# Side-chain swaps in an antibody Fv against a cystatin domain-containing protein

The target was a cystatin domain-containing protein from Burkholderiaceae.

Target sequence: MKRALFALALAAPGVCVAKLPAGLPCPSWPTNIAEVALKNAKIVDIADLDESKTQAQPIAIQQIGKDLYRQVYSITFHSKSGKTFHVITVNNASSEECSMSDVTVYQASKIPE

Starting Fv, numbered sequentially along each chain: VH: EVQLVQSGAEVKKPGESLKISCKGSGYTFTHHKIGWVRQMPGKGLEWMGDIEPELDYATYSEKFKVQVTISADKSISTAYLQWSSLKASDTAMYYCARIKDIRDSLGKYYLDYWGQGTLVTVSS VL: DIVMTQTPLSLSVTPGQPASISCRSSQSLVDSNGNNYLHWYLQKPGQSPQLLIYKASNRFSGVPDRFSGSGSGTDFTLKISRVEAEDVGVYYCSQGSTRLTTFGQGTKVEIK

Computed backbone of the complex, before any changes:
């Protein structure tokens, strides 16, 4: 019996060349919040991260107002020891502001089969 | 209109403690970091550190790491800079500034709005 | 740390004449997409600093078009096409990256 259950599907492949409005992806603020959220949850100290390896990939962006967009990022953090930490963030942004809402942070993990 | 309003000038003696404030208005306070900048009399600008106010997470430049404490109270949209024991060499103007993250980057920013400054004078 | 070096450190200008300020960084400030992470601030006498130019060449809101920025990589220039009395003050170049901001030494601009 196959269990097609989930969490990893949130890291959907970047094959969707969805029409992102020009200049709208803004990963910087959700990444700042996610990093501190991992530290506060005692998952990893920020000093132990190699921030040069941080990757933020847009999963979805949806226009929800005249200059207001809901964005979903898949963010991968890398420790200096080689561990990885995966989060999904949801927040709103505009063409001028990377931060138009609170950032919701979800820790992502593969569910064991 | 974005504004950063700092607490008033302080005249102190060496060894005294001090906490100065920076209140943000005209934007959602917890959506931007706040930086602190020192300017000694007749000198240039020096970066002290910043605060991420949503999660109350401060970072410091190495020069100031053990000299000051940076904090925030998001319930009143206020950032703080604090000394436990002032020295005469702490006499300076102190500015807060709002950090604007640059789109399409990770970790790049500029300072788009500044407070009016708080003059701290420490003399015996 | 990235060192920012400004020249000249002081400049006297006849009103209506152009002025030019140079900034050099000890490390490249351009990314692979051509974005230059160099910013300019003006501190007028008795005032706090204010943002003039961000990302080398973009004027901040309300900044007159007589101010322009240029340059790439390690060498940057701020130009004032016609200096006015209200332009006096100290100009700083700066970069902000990964919890660290560094400033140039400042260039004091005065009217003759």

Binding effects and structures alike were modelled in silico, not measured.

## 1. Heavy K100R + S105E

In CDR-H3, heavy K100 hydrogen-bonded to the backbone of target E96 and formed a salt bridge with E97, while heavy S105 only grazed target P27 and S28. The K100R + S105E substitution was predicted to be roughly neutral for affinity, so the starting design remained the incumbent.

Arginine kept both of the lysine's interactions, as might be expected of another long, positive side chain, and the glutamate hardly reached target S28. Heavy I102 gained a backbone hydrogen bond to target S28, but heavy R98 lost its salt bridge to target E97 and heavy R103 left target C98. These changes may have cancelled out.

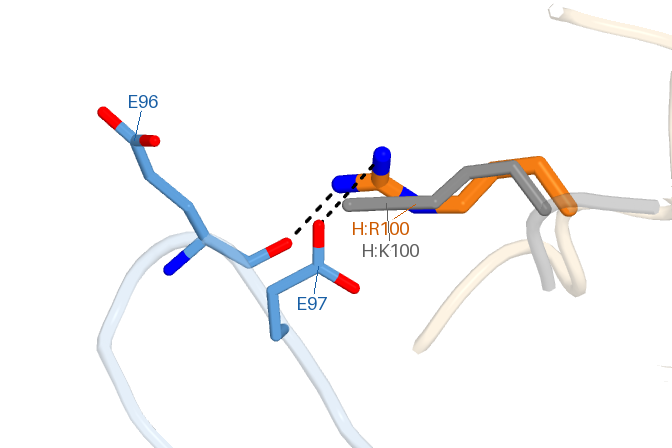
Heavy K100R beside target E96 and E97, with the old side chain in gray, the new one in orange and target residues in blue. Each close-up shows one of several predicted models, with close polar atoms joined by dashes; the discussion ignores those that don't recur across predictions.

## 2. Heavy R103L

Heavy R103, in CDR-H3, hydrogen-bonded to the target backbone at G23, L24, S94 and S95, and lay against G23, C26, S95 and C98. With R103L made, the binder was predicted to bind better, and this mutant became the incumbent.

Leucine gave up those hydrogen bonds and settled against target C26, E96, E97 and C98, while its backbone bonded to target S28. The patch around the two cysteines probably suited a nonpolar side chain, which avoids the cost of stripping water from a charged group.

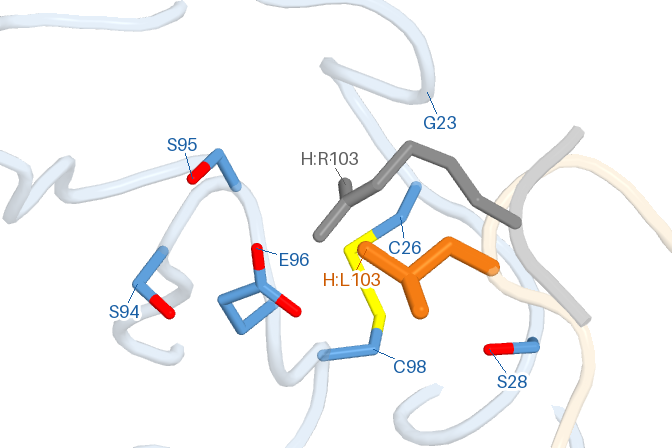
Heavy R103L among target G23, C26, S28, S94, S95, E96 and C98.

## 3. Heavy H32I + I102S

Heavy H32, in CDR-H1, hydrogen-bonded to target E97, and heavy I102, in CDR-H3, brushed target S28. Under H32I + I102S, predicted binding was far worse, and both swaps were dropped.

The mutant could not be placed reliably on the target, so its contacts were unknown. Isoleucine cannot supply the histidine's side-chain hydrogen bond, and serine may have removed bulk that supported CDR-H3, but neither swap was tested alone.

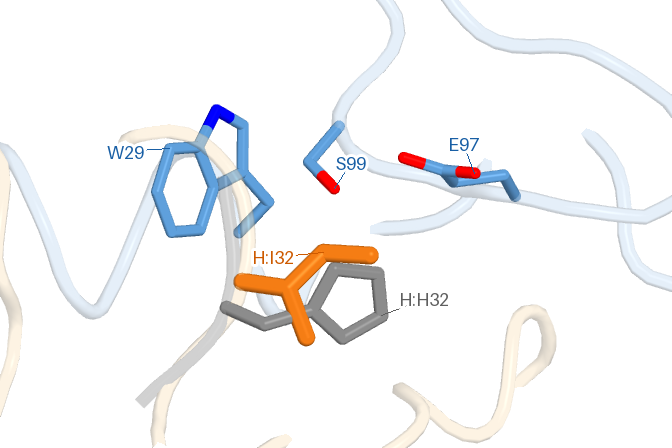
Heavy H32I with target W29, E97 and S99.

## 4. Heavy S105A

Heavy S105 made only glancing contact with target P27 and S28. When S105A was applied, computed binding went down, and the incumbent kept its serine.

Alanine still skimmed target S28, while heavy D101 lost its contact with that residue. The hydroxyl may have helped to shape the loop, although the contacts did not clearly explain the loss.

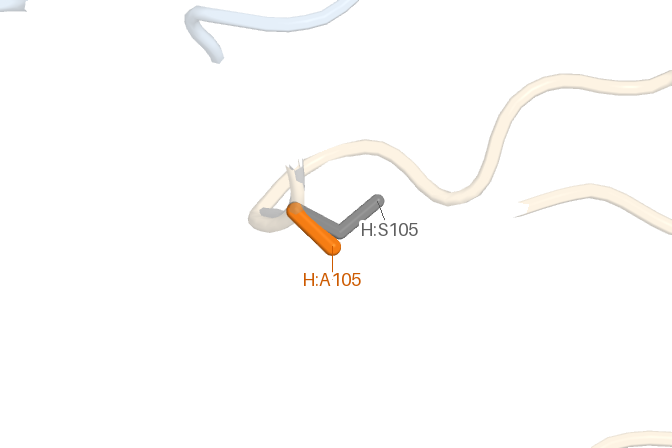
Heavy S105A, with no target residue near enough to be drawn.

## 5. Heavy Y57L + K100N

Heavy Y57, in CDR-H2, rested on the helical target residues V36, K39 and I46, and heavy K100 engaged the target's E96 backbone and E97 side chain. Given Y57L + K100N, the binder was expected to bind far worse, and the incumbent stood.

No dependable model of the complex emerged. Leucine has less reach than tyrosine, and asparagine lacks the charge for a salt bridge, so either swap or both could have been responsible.

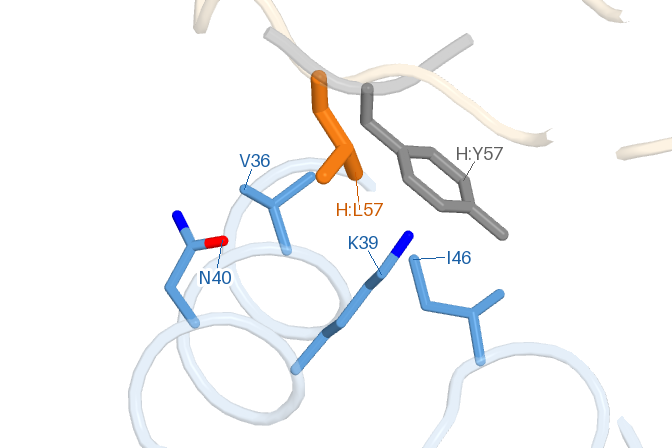
Heavy Y57L with target V36, K39, N40 and I46.

## 6. Heavy E52L

In the incumbent, heavy E52 of CDR-H2 scarcely met target W29 and I33. For the E52L variant, predicted binding improved, and the swap was carried forward alongside R103L.

Leucine nestled against target W29, I33 and V36. These hydrophobic side chains offer a carboxylate little compensation for leaving water, which probably explains the preference. Elsewhere, heavy K33 gained contact with target N32, heavy E54 met target I33, and the backbones of heavy S105 and target S28 formed a hydrogen bond, although CDR-H3 lost some packing.

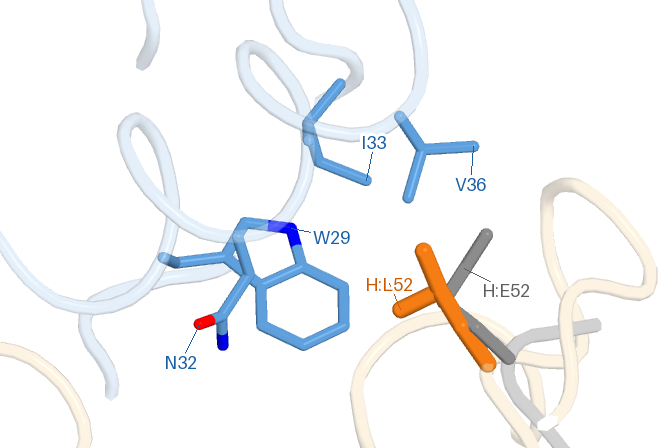
Heavy E52L beside target W29, N32, I33 and V36.

## 7. Heavy Y57L

This mutant changed only heavy Y57, whose ring lay across target V36, K39 and I46. The Y57L substitution greatly reduced predicted affinity and was not kept.

Leucine held no consistent contact with the target. Heavy E54 and L55 also came away from target I33 and V36, respectively, while light T98 gained a hydrogen bond to target N32. The ring therefore seemed to help seat the whole of CDR-H2. Its loss might have sufficed to explain mutant 5, leaving the effect of K100N unknown.

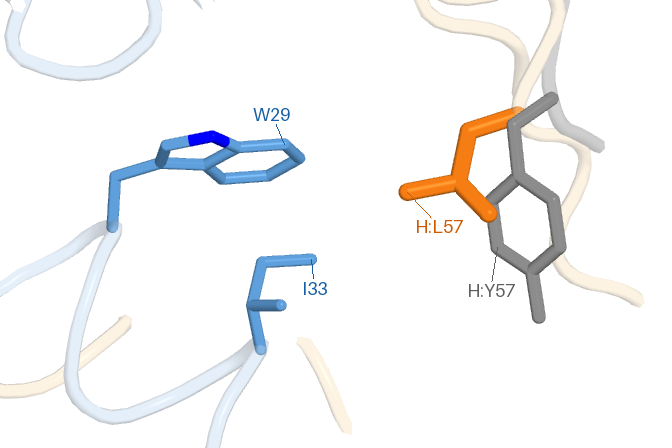
Heavy Y57L with target W29 and I33, the old binder superimposed on the new pose.

## 8. Heavy H31Y + D101V

Heavy H31, in CDR-H1, hydrogen-bonded with target S99 and leaned on S99 and M100. Heavy D101, in CDR-H3, hydrogen-bonded to target N32. Once H31Y + D101V was made, the binder was predicted to bind better, and both swaps joined the incumbent.

Tyrosine kept the backbone hydrogen bond to target S99, covered S99 through S101 and bonded to the backbone of target D102. Valine traded the bond to target N32 for packing against S28 and W29, and the backbone of heavy L55 gained a hydrogen bond to target N40. Both the longer aromatic side chain and the added nonpolar surface beside the tryptophan were plausible benefits, but their contributions could not be separated.

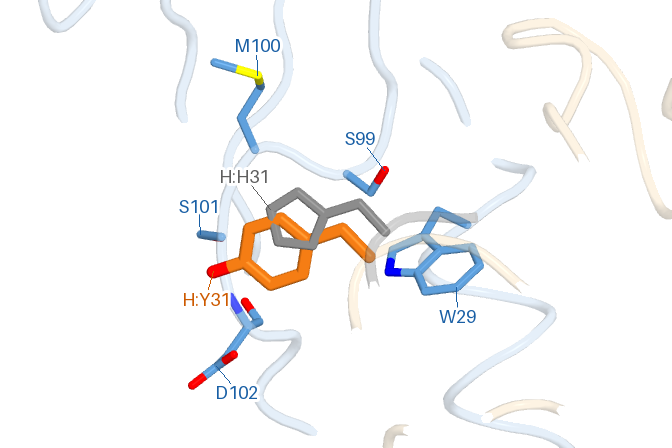
Heavy H31Y with target W29, S99, M100, S101 and D102.

## 9. Heavy Y57K

In the new incumbent, heavy Y57 still spanned target V36, K39 and I46. Given Y57K, the binder was expected to bind much worse, so tyrosine stayed.

Lysine touched target V36 and N40 but missed K39 and I46. Heavy L55 lost its contact with target I33 and its bond to N40, and light R99 came close to the similarly charged target K80. A flexible chain probably could not replace the ring's broad face, and its positive charge may have been unwelcome near target K39.

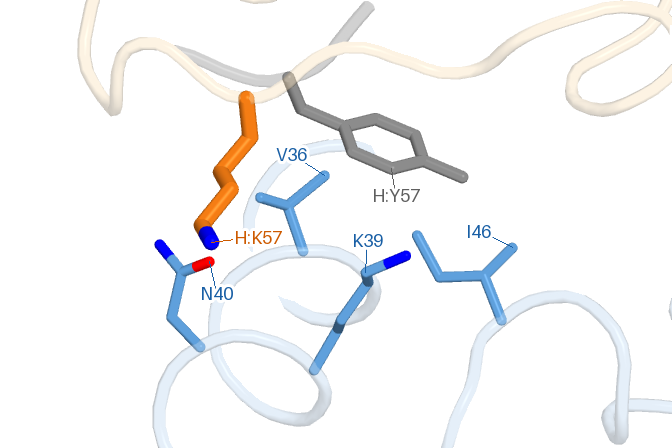
Heavy Y57K beside target V36, K39, N40 and I46.

## 10. Heavy L52I + E54D

Heavy L52 fitted against target W29, I33 and V36. Its CDR-H2 neighbour, heavy E54, touched target I33 and sat near the like charge of target D102. For the L52I + E54D variant, modelled binding deteriorated sharply, and the incumbent was retained.

Isoleucine only skimmed the hydrophobic patch, while aspartate lost target I33 without escaping the charge of D102. The hydrogen bonds from heavy Y31 to target D102 and from heavy L55 to target N40 also disappeared. Both swaps preserved chemical class, suggesting that branching, length or both mattered here.

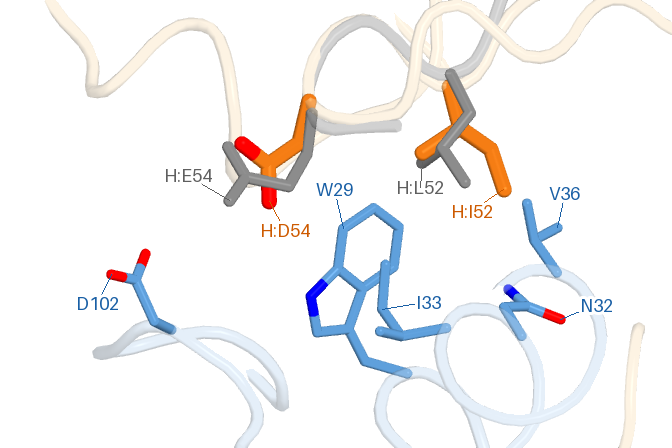
Heavy L52I + E54D with target W29, N32, I33, V36 and D102.

## 11. Heavy Y31D

Heavy Y31 lay along the target loop from S99 to S101, with hydrogen bonds to target S99 and the D102 backbone. When Y31D was applied, predicted binding fell, and the swap was discarded.

Aspartate kept only the packing and backbone bond at target S99. Heavy K33, L55 and K100 also lost interactions with target W29, N40 and E97, respectively. The side chain was probably too short to cover the loop, and its charge may have been a poor match for nearby target D102.

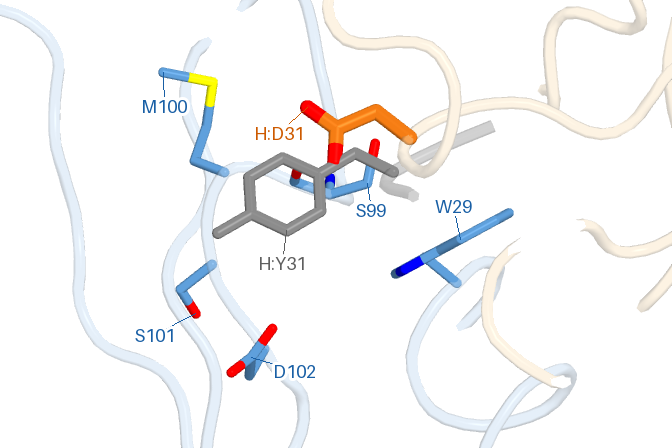
Heavy Y31D with target W29, S99, M100, S101 and D102.

## 12. Heavy Y31A

Here alanine replaced heavy Y31, which had reached from target S99 to D102. Under Y31A, computed binding was far worse, and the incumbent was unchanged.

Alanine touched only target S99 and lost even the backbone hydrogen bond that aspartate had preserved. Among other losses, the backbone of heavy L103 no longer bonded to target S28. Taken with Y31D, this suggested that a large side chain here both supplied contact surface and helped hold the other loops in position.

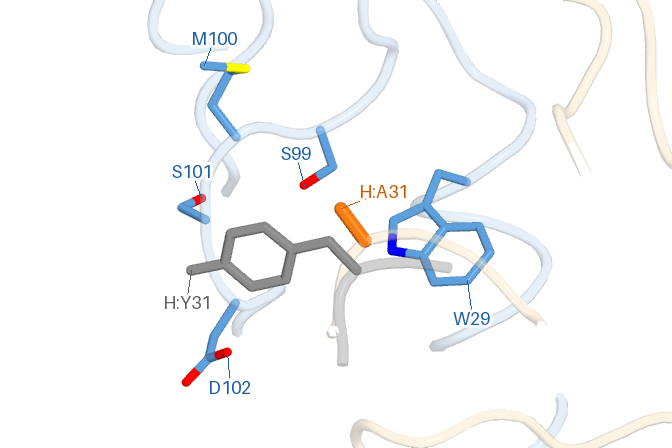
Heavy Y31A with target W29, S99, M100, S101 and D102.

## 13. Heavy Y57W

Tryptophan took the place of heavy Y57, the partner of target V36, K39 and I46. The Y57W substitution was approximately neutral for predicted affinity, so the incumbent kept tyrosine.

The new ring covered the same target residues, and heavy L103 picked up contact with target S95. Set against leucine and lysine, this implied that the site favored a broad aromatic face and did not depend on the tyrosine hydroxyl.

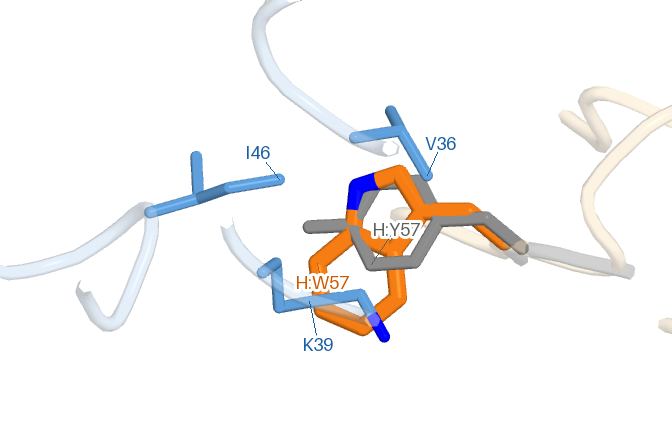
Heavy Y57W beside target V36, K39 and I46.

## 14. Heavy L103M

Heavy L103 sat among target G23, C26, E96, E97 and C98, with its backbone bonded to target S28. With L103M made, the binder was predicted to bind about equally well, and leucine was retained.

Methionine kept that bond and most of the packing, exchanging target G23 for L24 and S95, while heavy D104 also left target G23. The site appeared to accept either nonpolar side chain, consistent with the earlier preference for leucine over arginine.

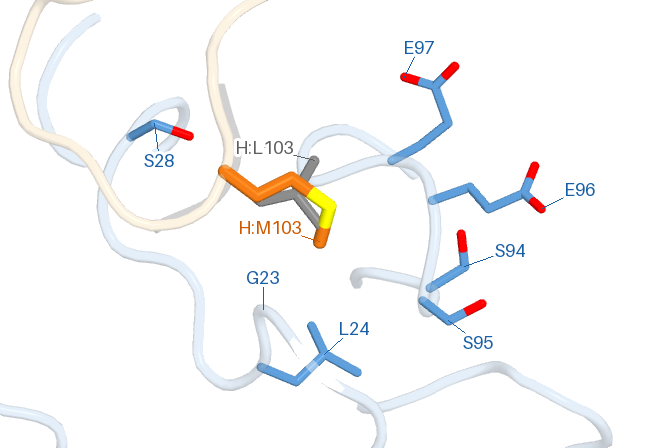
Heavy L103M among target G23, L24, S28, S94, S95, E96 and E97.

## 15. Heavy D104T

Heavy D104, in CDR-H3, touched only target G23. Under D104T, modelled binding was essentially unaffected, and the swap was not adopted.

Threonine preserved that contact, so the negative charge was probably dispensable. The backbone hydrogen bonds from heavy I102 and S105 to target S28 were lost without an evident penalty, a reminder that individual modelled bonds need not decide an outcome.

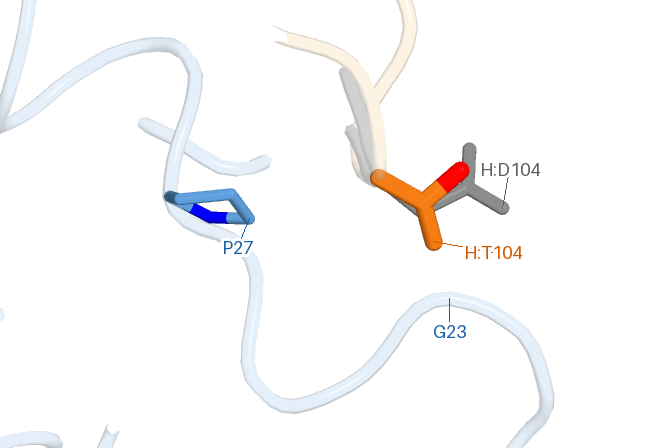
Heavy D104T near target G23 and P27.

## 16. Heavy Y57A

Alanine replaced heavy Y57, whose ring contacted target V36, K39 and I46. When Y57A was applied, predicted binding dropped steeply, and the incumbent held.

Alanine reached only target V36, and heavy L55 lost its contact with target I33 and its bond to N40. Light R99 gained contact with target I46, evidently without making up the difference. As with leucine and lysine, removing the ring seemed to loosen the neighbouring part of CDR-H2.

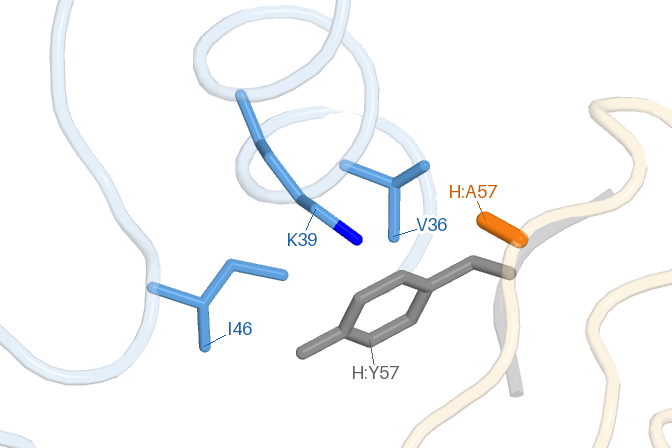
Heavy Y57A beside target V36, K39 and I46.

## The resulting design and the target's preferences

The best design carried heavy H31Y + E52L + D101V + R103L, with the light chain unchanged. It was predicted to bind far better than the start, and its interface was modelled with confidence.

Final Fv: VH: EVQLVQSGAEVKKPGESLKISCKGSGYTFTYHKIGWVRQMPGKGLEWMGDILPELDYATYSEKFKVQVTISADKSISTAYLQWSSLKASDTAMYYCARIKVILDSLGKYYLDYWGQGTLVTVSS VL: DIVMTQTPLSLSVTPGQPASISCRSSQSLVDSNGNNYLHWYLQKPGQSPQLLIYKASNRFSGVPDRFSGSGSGTDFTLKISRVEAEDVGVYYCSQGSTRLTTFGQGTKVEIK

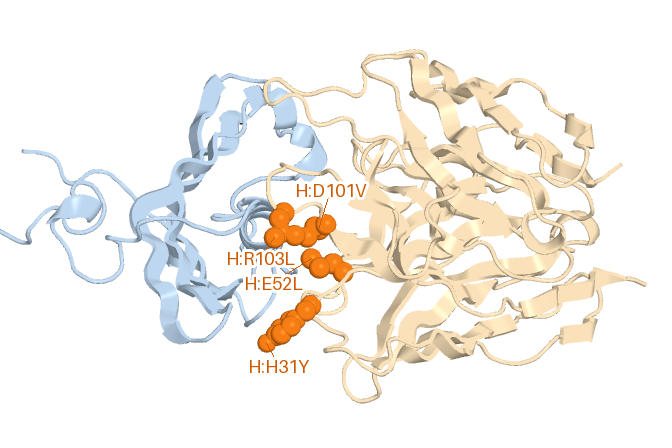
The whole final complex, with the target in pale blue, the binder in pale orange and side chains that differ from the start as orange spheres.

The predictions favored well-fitted nonpolar and aromatic side chains across the heavy-chain loops. Heavy position 57 needed an aromatic ring, tyrosine or tryptophan, over target V36, K39 and I46. Heavy 52 favored leucine against target W29, I33 and V36, and heavy 103 favored leucine or methionine beside target C26 and C98. At heavy 31, tyrosine along target S99 to D102 outperformed aspartate and alanine, although its advantage over histidine was seen only together with valine at heavy 101.

Polar contacts accompanied this packing: heavy H32 bonded to target E97, heavy K100 to the target E96 backbone, and light R99 formed salt bridges with target E35 and E51. None was tested in isolation. Heavy 104 tolerated threonine, and heavy K100R + S105E was tolerated as a pair.

The predictions argued against non-aromatic residues at heavy 57, small ones at heavy 31, the original charged residues at heavy 52 and 103, and alanine at heavy 105. They also disfavored the heavy pairs H32I + I102S and L52I + E54D, the latter suggesting that this target rewarded the shape and reach of a side chain as well as its chemistry.